User: How can a nanobody hold a helical surface where greasy isoleucines and leucines sit among charged lysines, arginines and glutamates? The target is 30S ribosomal protein S25e from Thermoprotei.

Target: MVRNKPGKKESSGASRVSIASQIDLTLELIKRFERDLKRGAFNILTPYTLAQAYNIRISVAKKLLREAANRKLLVLYSGGRTPIYIKA

Starting nanobody: EVQLVESGGGLVQPGGSLRLSCAASGRTDGIVYSAWFRQAPGQEREFVAGILLFLGNPLYADSVRGRFTNSRDNSKNTLYLQMNSLRAEDTAVYYCAARVLDDDSDDDDVKITIYWGQGTLVTVSS

Backbone model:
Amino acid sequence: MVRNKPGKKESSGASRVSIASQIDLTLELIKRFERDLKRGAFNILTPYTLAQAYNIRISVAKKLLREAANRKLLVLYSGGRTPIYIKA
Amino acid sequence: EVQLVESGGGLVQPGGSLRLSCAASGRTDGIVYSAWFRQAPGQEREFVAGILLFLGNPLYADSVRGRFTNSRDNSKNTLYLQMNSLRAEDTAVYYCAARVLDDDSDDDDVKITIYWGQGTLVTVSS
């Protein structure tokens, strides 16, 4: 067990840091995905496989994939319950 | 290569409302984050509200939560800030900002570049 420092309060100070950290982490996630796409890291993706690869929520992975397809970096190969995307 | 133009600022009484607009033009397909910041005289520019374009609900600074609503019209590439229950401390120049994925032609690094509008003045005064 990692020992916490005495007197540290996590919740009150973290709320504003969490907003900024959430934005920064999401922007880094977007940069990572863009970089991985440019380098050919993925041949085929679903929301599930992307979510597993990045340890993110499936809802976030769905949005990343949809936006990448809108930007013509991926092509929606098969729709339905589990959409399948391939390299553009 | 993204241009941002704010509008809608003006003079308003305390308790009043104002809606700001930020029209984006140029290479807008790379915008991944849009936000409003404000700067009062002698103060640092501070975050007001932001939208990660495709990842969820808007984020708000605590000082404006419940009073301001940030929204986006994707068909017009326009970001809105509805400001209700305005207070004197909301007086500031409001800036629209966008973070954009930029692709360097000779570089395999991915960059996100911030672009700023010119600002629109909001004055809340009797």

Expert: It has to cover nonpolar patches without stranding charges away from water. Structures and outcomes here are all computed, with nothing measured. Numbering runs sequentially along each chain, without an antibody scheme, and replacements are always in the binder. Each variant is compared with the reference, the best design so far.

User: Is p.Phe54Gly/p.Leu101Phe better, worse or a tie?

Expert: Worse, by prediction. In the reference, CDR2's Phe54 lies against target Ile30, Lys63 and Glu67, and CDR3's Leu101 against target Ile30 and Glu34. The variant has no reliable placement; losing the ring at 54 plausibly uncovers nonpolar surface.

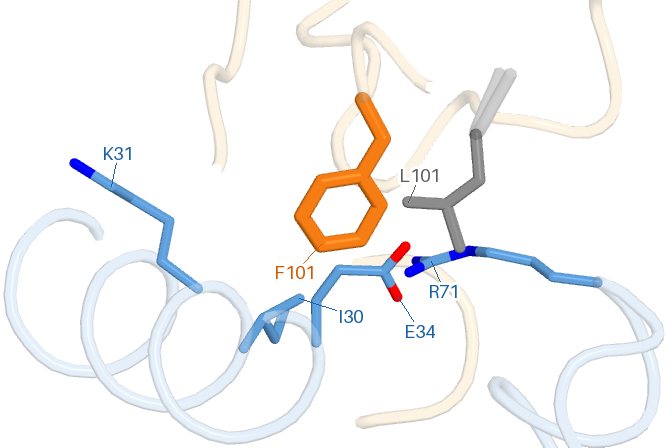
p.Leu101Phe near target Ile30, Lys31, Glu34 and Arg71, with old side chains gray, new ones orange and target residues blue. Here and below, any dashes link polar atoms that lie close in one sampled model; a bond that most other predictions lack is treated as absent in the text.

User: Does p.Val32Tyr/p.Leu55Asp reduce binding?

Expert: Yes, predicted binding falls sharply. CDR1's Val32 meets target Ile30, and CDR2's Leu55 meets target Thr26 and Lys63. No convincing pose remains, perhaps because tyrosine crowds the site or aspartate resists burial.

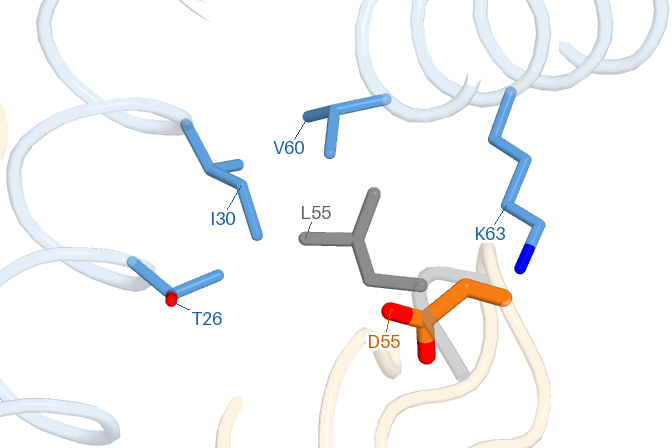
p.Leu55Asp, overlaid on the reference pose, near target Thr26, Ile30, Val60 and Lys63.

User: Does p.Asp108Trp/p.Val110Tyr strengthen the hold?

Expert: No, it is modelled as much weaker, with an uncertain pose. In CDR3, the rings displace Asp108's salt bridge to target Arg39 and Val110's compact fit against target Lys31, Glu34 and Arg35. Either could matter.

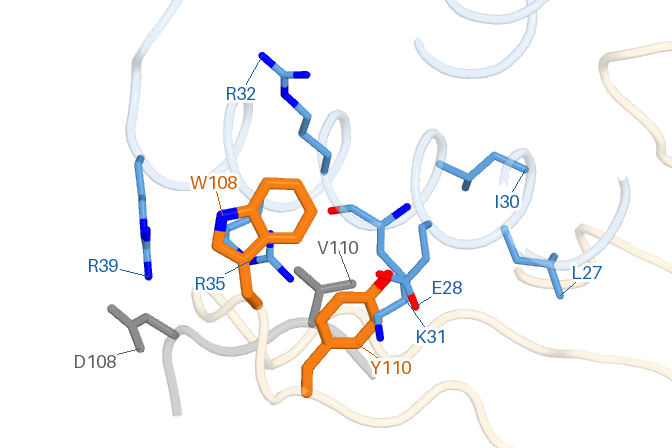
p.Asp108Trp/p.Val110Tyr, overlaid on the reference pose, near target Lys31, Arg35 and Arg39.

User: Would p.Phe54Ser/p.Leu55Met lose grip?

Expert: Yes, its predicted grip loosens, and its placement is unclear. Methionine keeps 55 nonpolar, but little serine probably cannot cover target Ile30 as phenylalanine does.

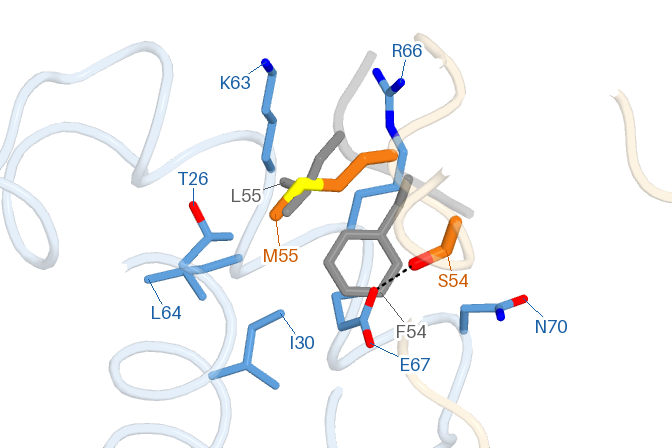
p.Phe54Ser/p.Leu55Met near target Thr26, Ile30, Lys63 and Glu67.

User: Would dropping p.Phe54Tyr/p.Leu55Pro mean missing a better binder?

Expert: No, expected binding declines steeply, with no dependable pose. Tyrosine keeps the ring, while proline restricts the backbone and removes the leucine facing target Thr26 and Lys63. Their effects cannot be separated here.

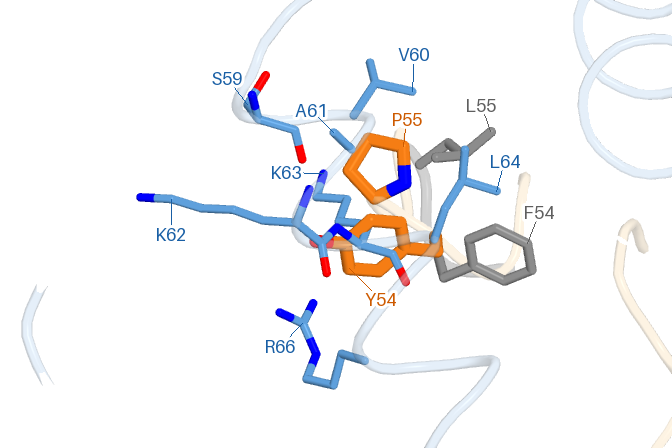
p.Phe54Tyr/p.Leu55Pro, overlaid on the reference pose, near target Val60, Lys63 and Leu64.

User: Which way does p.Gly56Arg/p.Arg99Tyr push binding?

Expert: Upward in the prediction, making this the reference. CDR3's Tyr99 rests on target Leu27 as arginine did, and an uncharged ring may suit that leucine better. CDR2's Arg56, like glycine, only grazes target Lys63, while binder Leu55 leaves target Thr26. Neither replacement can take sole credit.

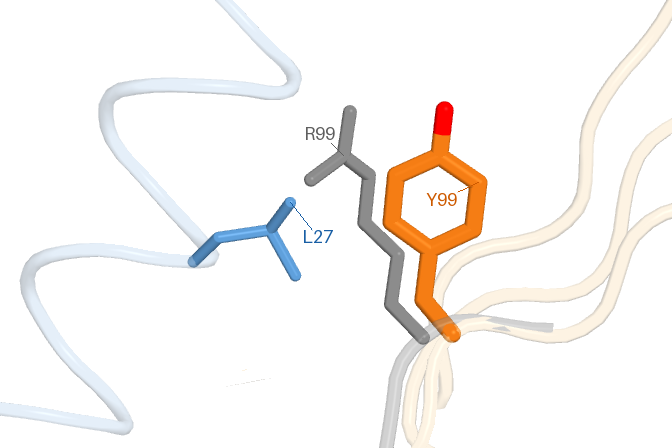
p.Arg99Tyr beside target Leu27.

User: How would you tag p.Leu59Tyr/p.Leu101Phe?

Expert: Worse, as computed. CDR2's Tyr59 adds target Gln22 to its neighbours Ile19 and Ile23, Phe101 adds target Lys31, and CDR1's backbone gains hydrogen bonds to target Arg71. However, Val32 leaves target Ile30 and Phe54 leaves target Lys63. The contacts do not clearly explain the decline.

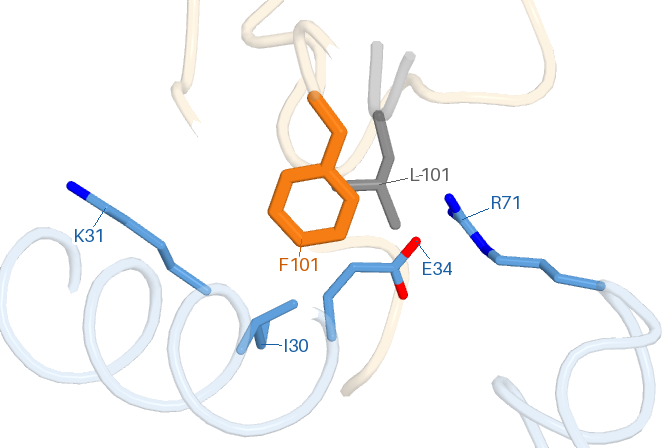
p.Leu101Phe near target Ile30, Lys31, Glu34 and Arg71.

User: Does p.Leu52Gly/p.Phe54Trp reduce binding?

Expert: Yes, greatly, in the model, and no firm pose emerges. Glycine removes CDR2's packing against target Ile23 and Thr26. Tryptophan may be too large for Phe54's place among target Ile30, Lys63, Leu64 and Glu67.

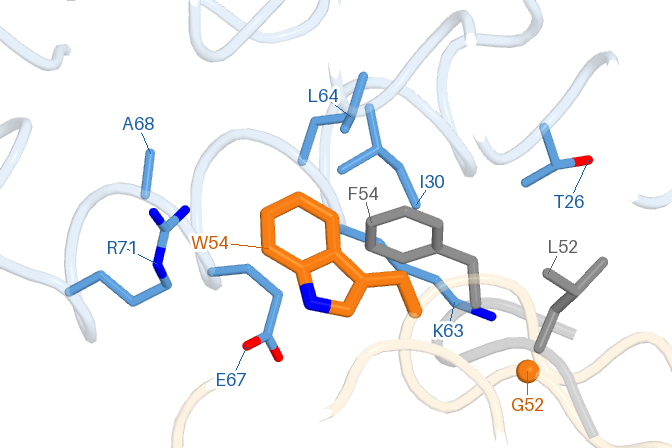
p.Leu52Gly/p.Phe54Trp, overlaid on the reference pose, near target Thr26, Ile30, Leu64 and Glu67.

User: Does p.Phe54Ile/p.Leu101Phe strengthen binding?

Expert: No, predicted binding is far weaker and the pose unresolved. Branched isoleucine may not reproduce a flat ring's fit against target Ile30 and Leu64, although Phe101 could also contribute.

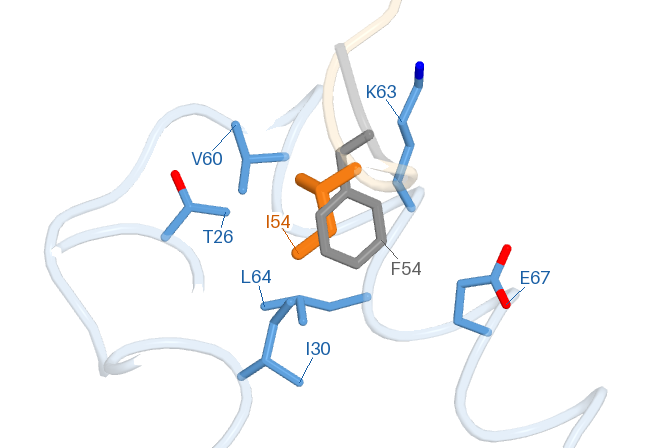
p.Phe54Ile near target Ile30, Lys63, Leu64 and Glu67.

User: Would p.Tyr33Met/p.Phe54Tyr lose grip?

Expert: No, its modelled grip tightens, and it becomes the reference. CDR1's Met33 keeps the contact with target Ile23. Tyr54 gives up target Lys63 but reaches target Phe33, Glu34 and Arg71, hydrogen bonding to Glu34. The backbone of binder Asp29 and Ile31 also bonds to target Arg71.

A ring with a polar tip seems suited to this mixed surface, though Met33 may share the credit. It also suggests that proline was the trouble in the earlier Tyr54 variant.

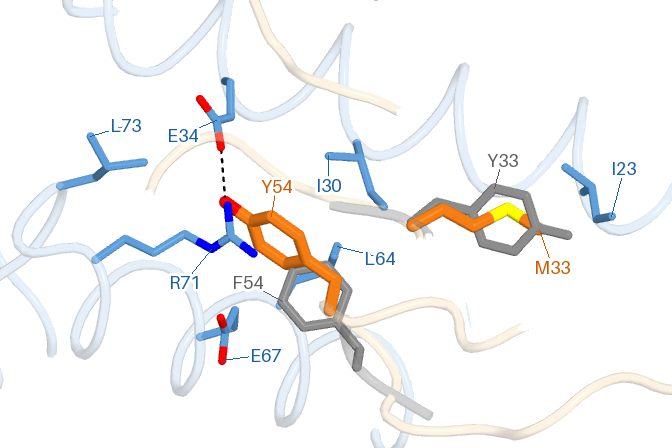
p.Tyr33Met/p.Phe54Tyr, with the old binder overlaid on the new pose, near target Ile23, Ile30, Glu34 and Arg71.

User: I'm tempted to skip p.Met33Ala/p.Asn57Thr. Would I miss an improvement?

Expert: No, expected binding drops heavily. Ala33 loses target Ile23 and only brushes target Leu27, while CDR2's Thr57 loses asparagine's faint contact with target Gln22. The missing nonpolar bulk at 33 is the likelier cause.

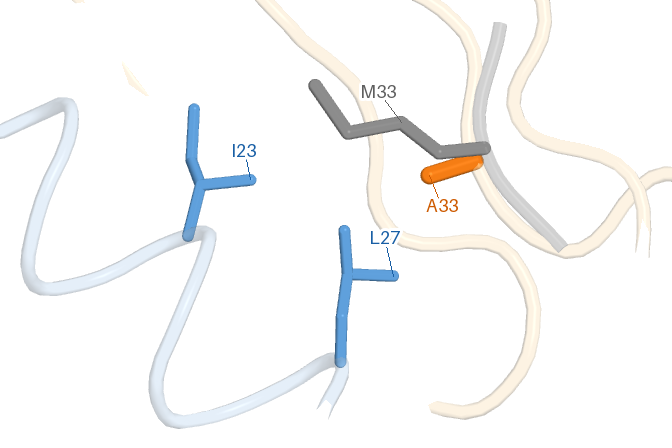
p.Met33Ala near target Ile23 and Leu27.

User: Where does p.Ile31Val/p.Leu53Tyr send binding?

Expert: Essentially nowhere, by prediction, so the reference stays. Val31 keeps the backbone bond to target Arg71, which needs no particular side chain. CDR2's Tyr53, like leucine, merely skims target Glu67 and Arg71. Binder Leu52 gains target Leu27, while Arg56 loses a salt bridge it makes to target Glu67 in the reference.

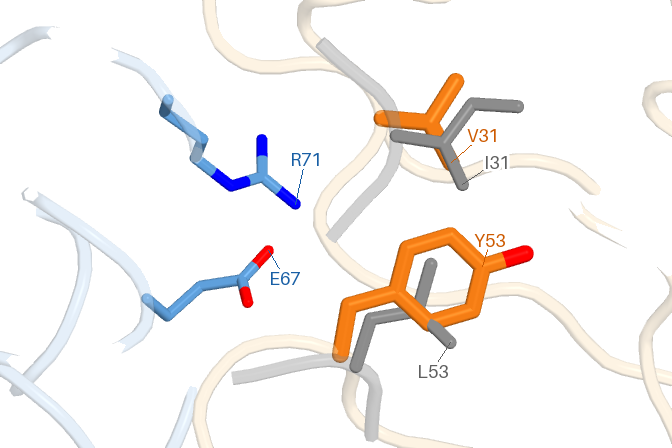
p.Ile31Val/p.Leu53Tyr near target Glu67 and Arg71.

User: Better, worse or tie for p.Leu53Pro/p.Asp103Glu?

Expert: Far worse, as modelled. CDR3's Glu103 stays at the fringe of target Lys38, but Pro53 moves onto target Thr26 and the pose shifts. CDR1's bonds to target Arg71 vanish, as does Tyr54's contact with target Phe33. Proline may be reshaping CDR2.

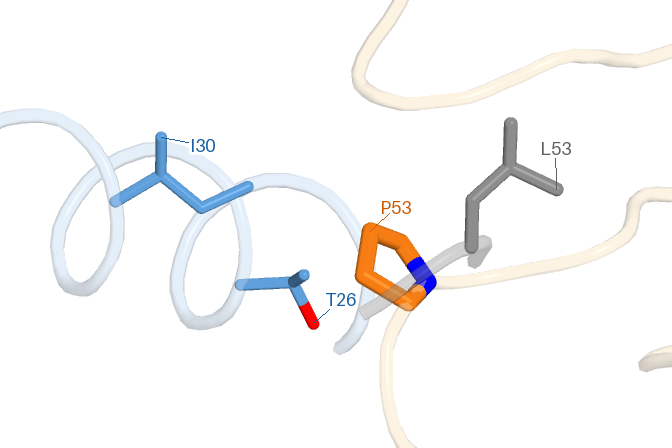
p.Leu53Pro, with the old binder overlaid on the new pose, near target Thr26 and Ile30.

User: Does p.Leu55Thr/p.Arg56Lys reduce binding?

Expert: Yes, the predicted loss is large. Thr55 gives up leucine's packing on target Thr26 and Lys63, and Lys56, though still positive, lacks the bridge to target Glu67. CDR1's bonds to target Arg71 go too. Losing that bridge was tolerated earlier, which casts suspicion on the smaller, polar threonine.

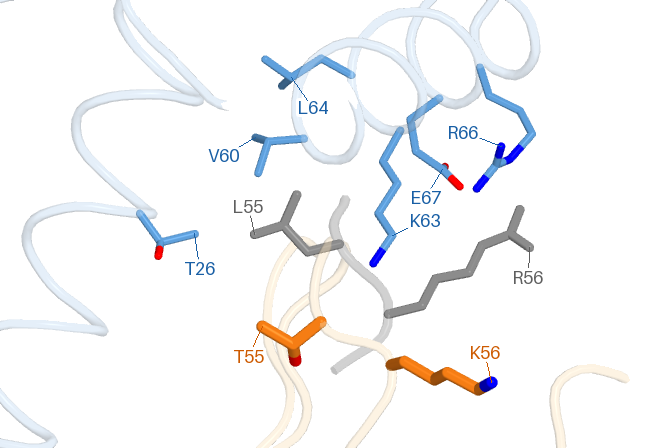
p.Leu55Thr/p.Arg56Lys near target Thr26, Lys63, Arg66 and Glu67.

User: Does p.Leu101Tyr/p.Asp107Glu strengthen the hold?

Expert: No, the computed hold is much weaker, without a trustworthy pose. Leu101 fits against target Lys31 and Glu34, whereas CDR3's Asp107 hardly reaches target Lys38. A ring at 101 may fit poorly, though it is never tested alone.

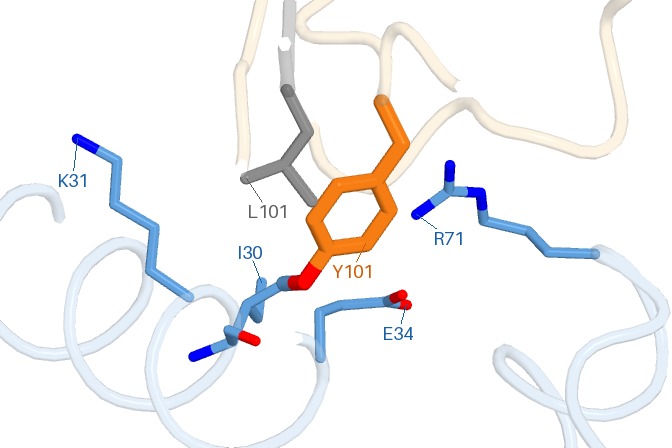
p.Leu101Tyr near target Ile30, Lys31, Glu34 and Arg71.

User: Would p.Val32Ile/p.Leu52Ile lose grip?

Expert: No, its predicted grip tightens, and it becomes the reference. Ile32 sits against target Leu27 and Ile30, which valine only grazed, so its extra carbon plausibly fills a gap. Ile52 keeps target Thr26. Binder Met33 also gains target Leu27, and Asp108 gains a backbone hydrogen bond to target Arg39.

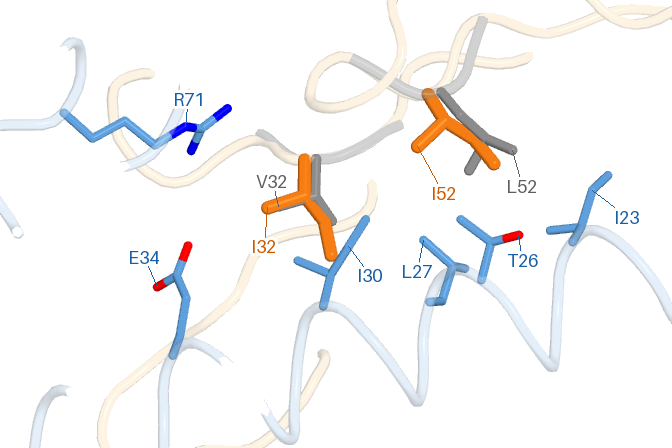
p.Val32Ile/p.Leu52Ile near target Thr26, Leu27 and Ile30.

User: Which design is best overall?

Expert: That one, carrying p.Val32Ile/p.Tyr33Met/p.Leu52Ile/p.Phe54Tyr/p.Gly56Arg/p.Arg99Tyr. It is predicted to bind far better than the start, with a confidently modelled interface.

Final nanobody: EVQLVESGGGLVQPGGSLRLSCAASGRTDGIIMSAWFRQAPGQEREFVAGIILYLRNPLYADSVRGRFTNSRDNSKNTLYLQMNSLRAEDTAVYYCAAYVLDDDSDDDDVKITIYWGQGTLVTVSS

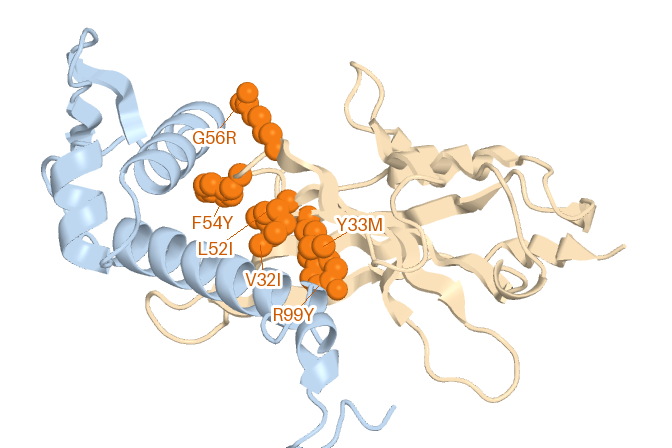
The final complex, with the target pale blue, the binder pale orange and side chains that differ from the start as orange spheres.

User: What does this target want from a binder?

Expert: The predictions favor close nonpolar cover over target Ile19, Ile23, Thr26, Leu27 and Ile30. The binder supplies it through Ile32, Met33, Ile52, Leu55, Leu59, Tyr99, Ile112 and framework Phe47. At binder 54 they favor tyrosine, with its ring against target Ile30 and Leu64 and its hydroxyl available to target Glu34.

Around that core, compact binder Leu101 and Val110 lie against target Lys31. Binder Asp103 and Asp108 meet target Lys38 and Arg39, binder Arg56 pairs with target Glu67, and CDR1's backbone bonds to target Arg71.

The predictions disfavor shrinking binder 33, 52 or 54, proline at 53 or 55, small polar residues at 55, and rings at 32, 101, 108 or 110. Because the replacements come in pairs, each single-position preference remains an inference.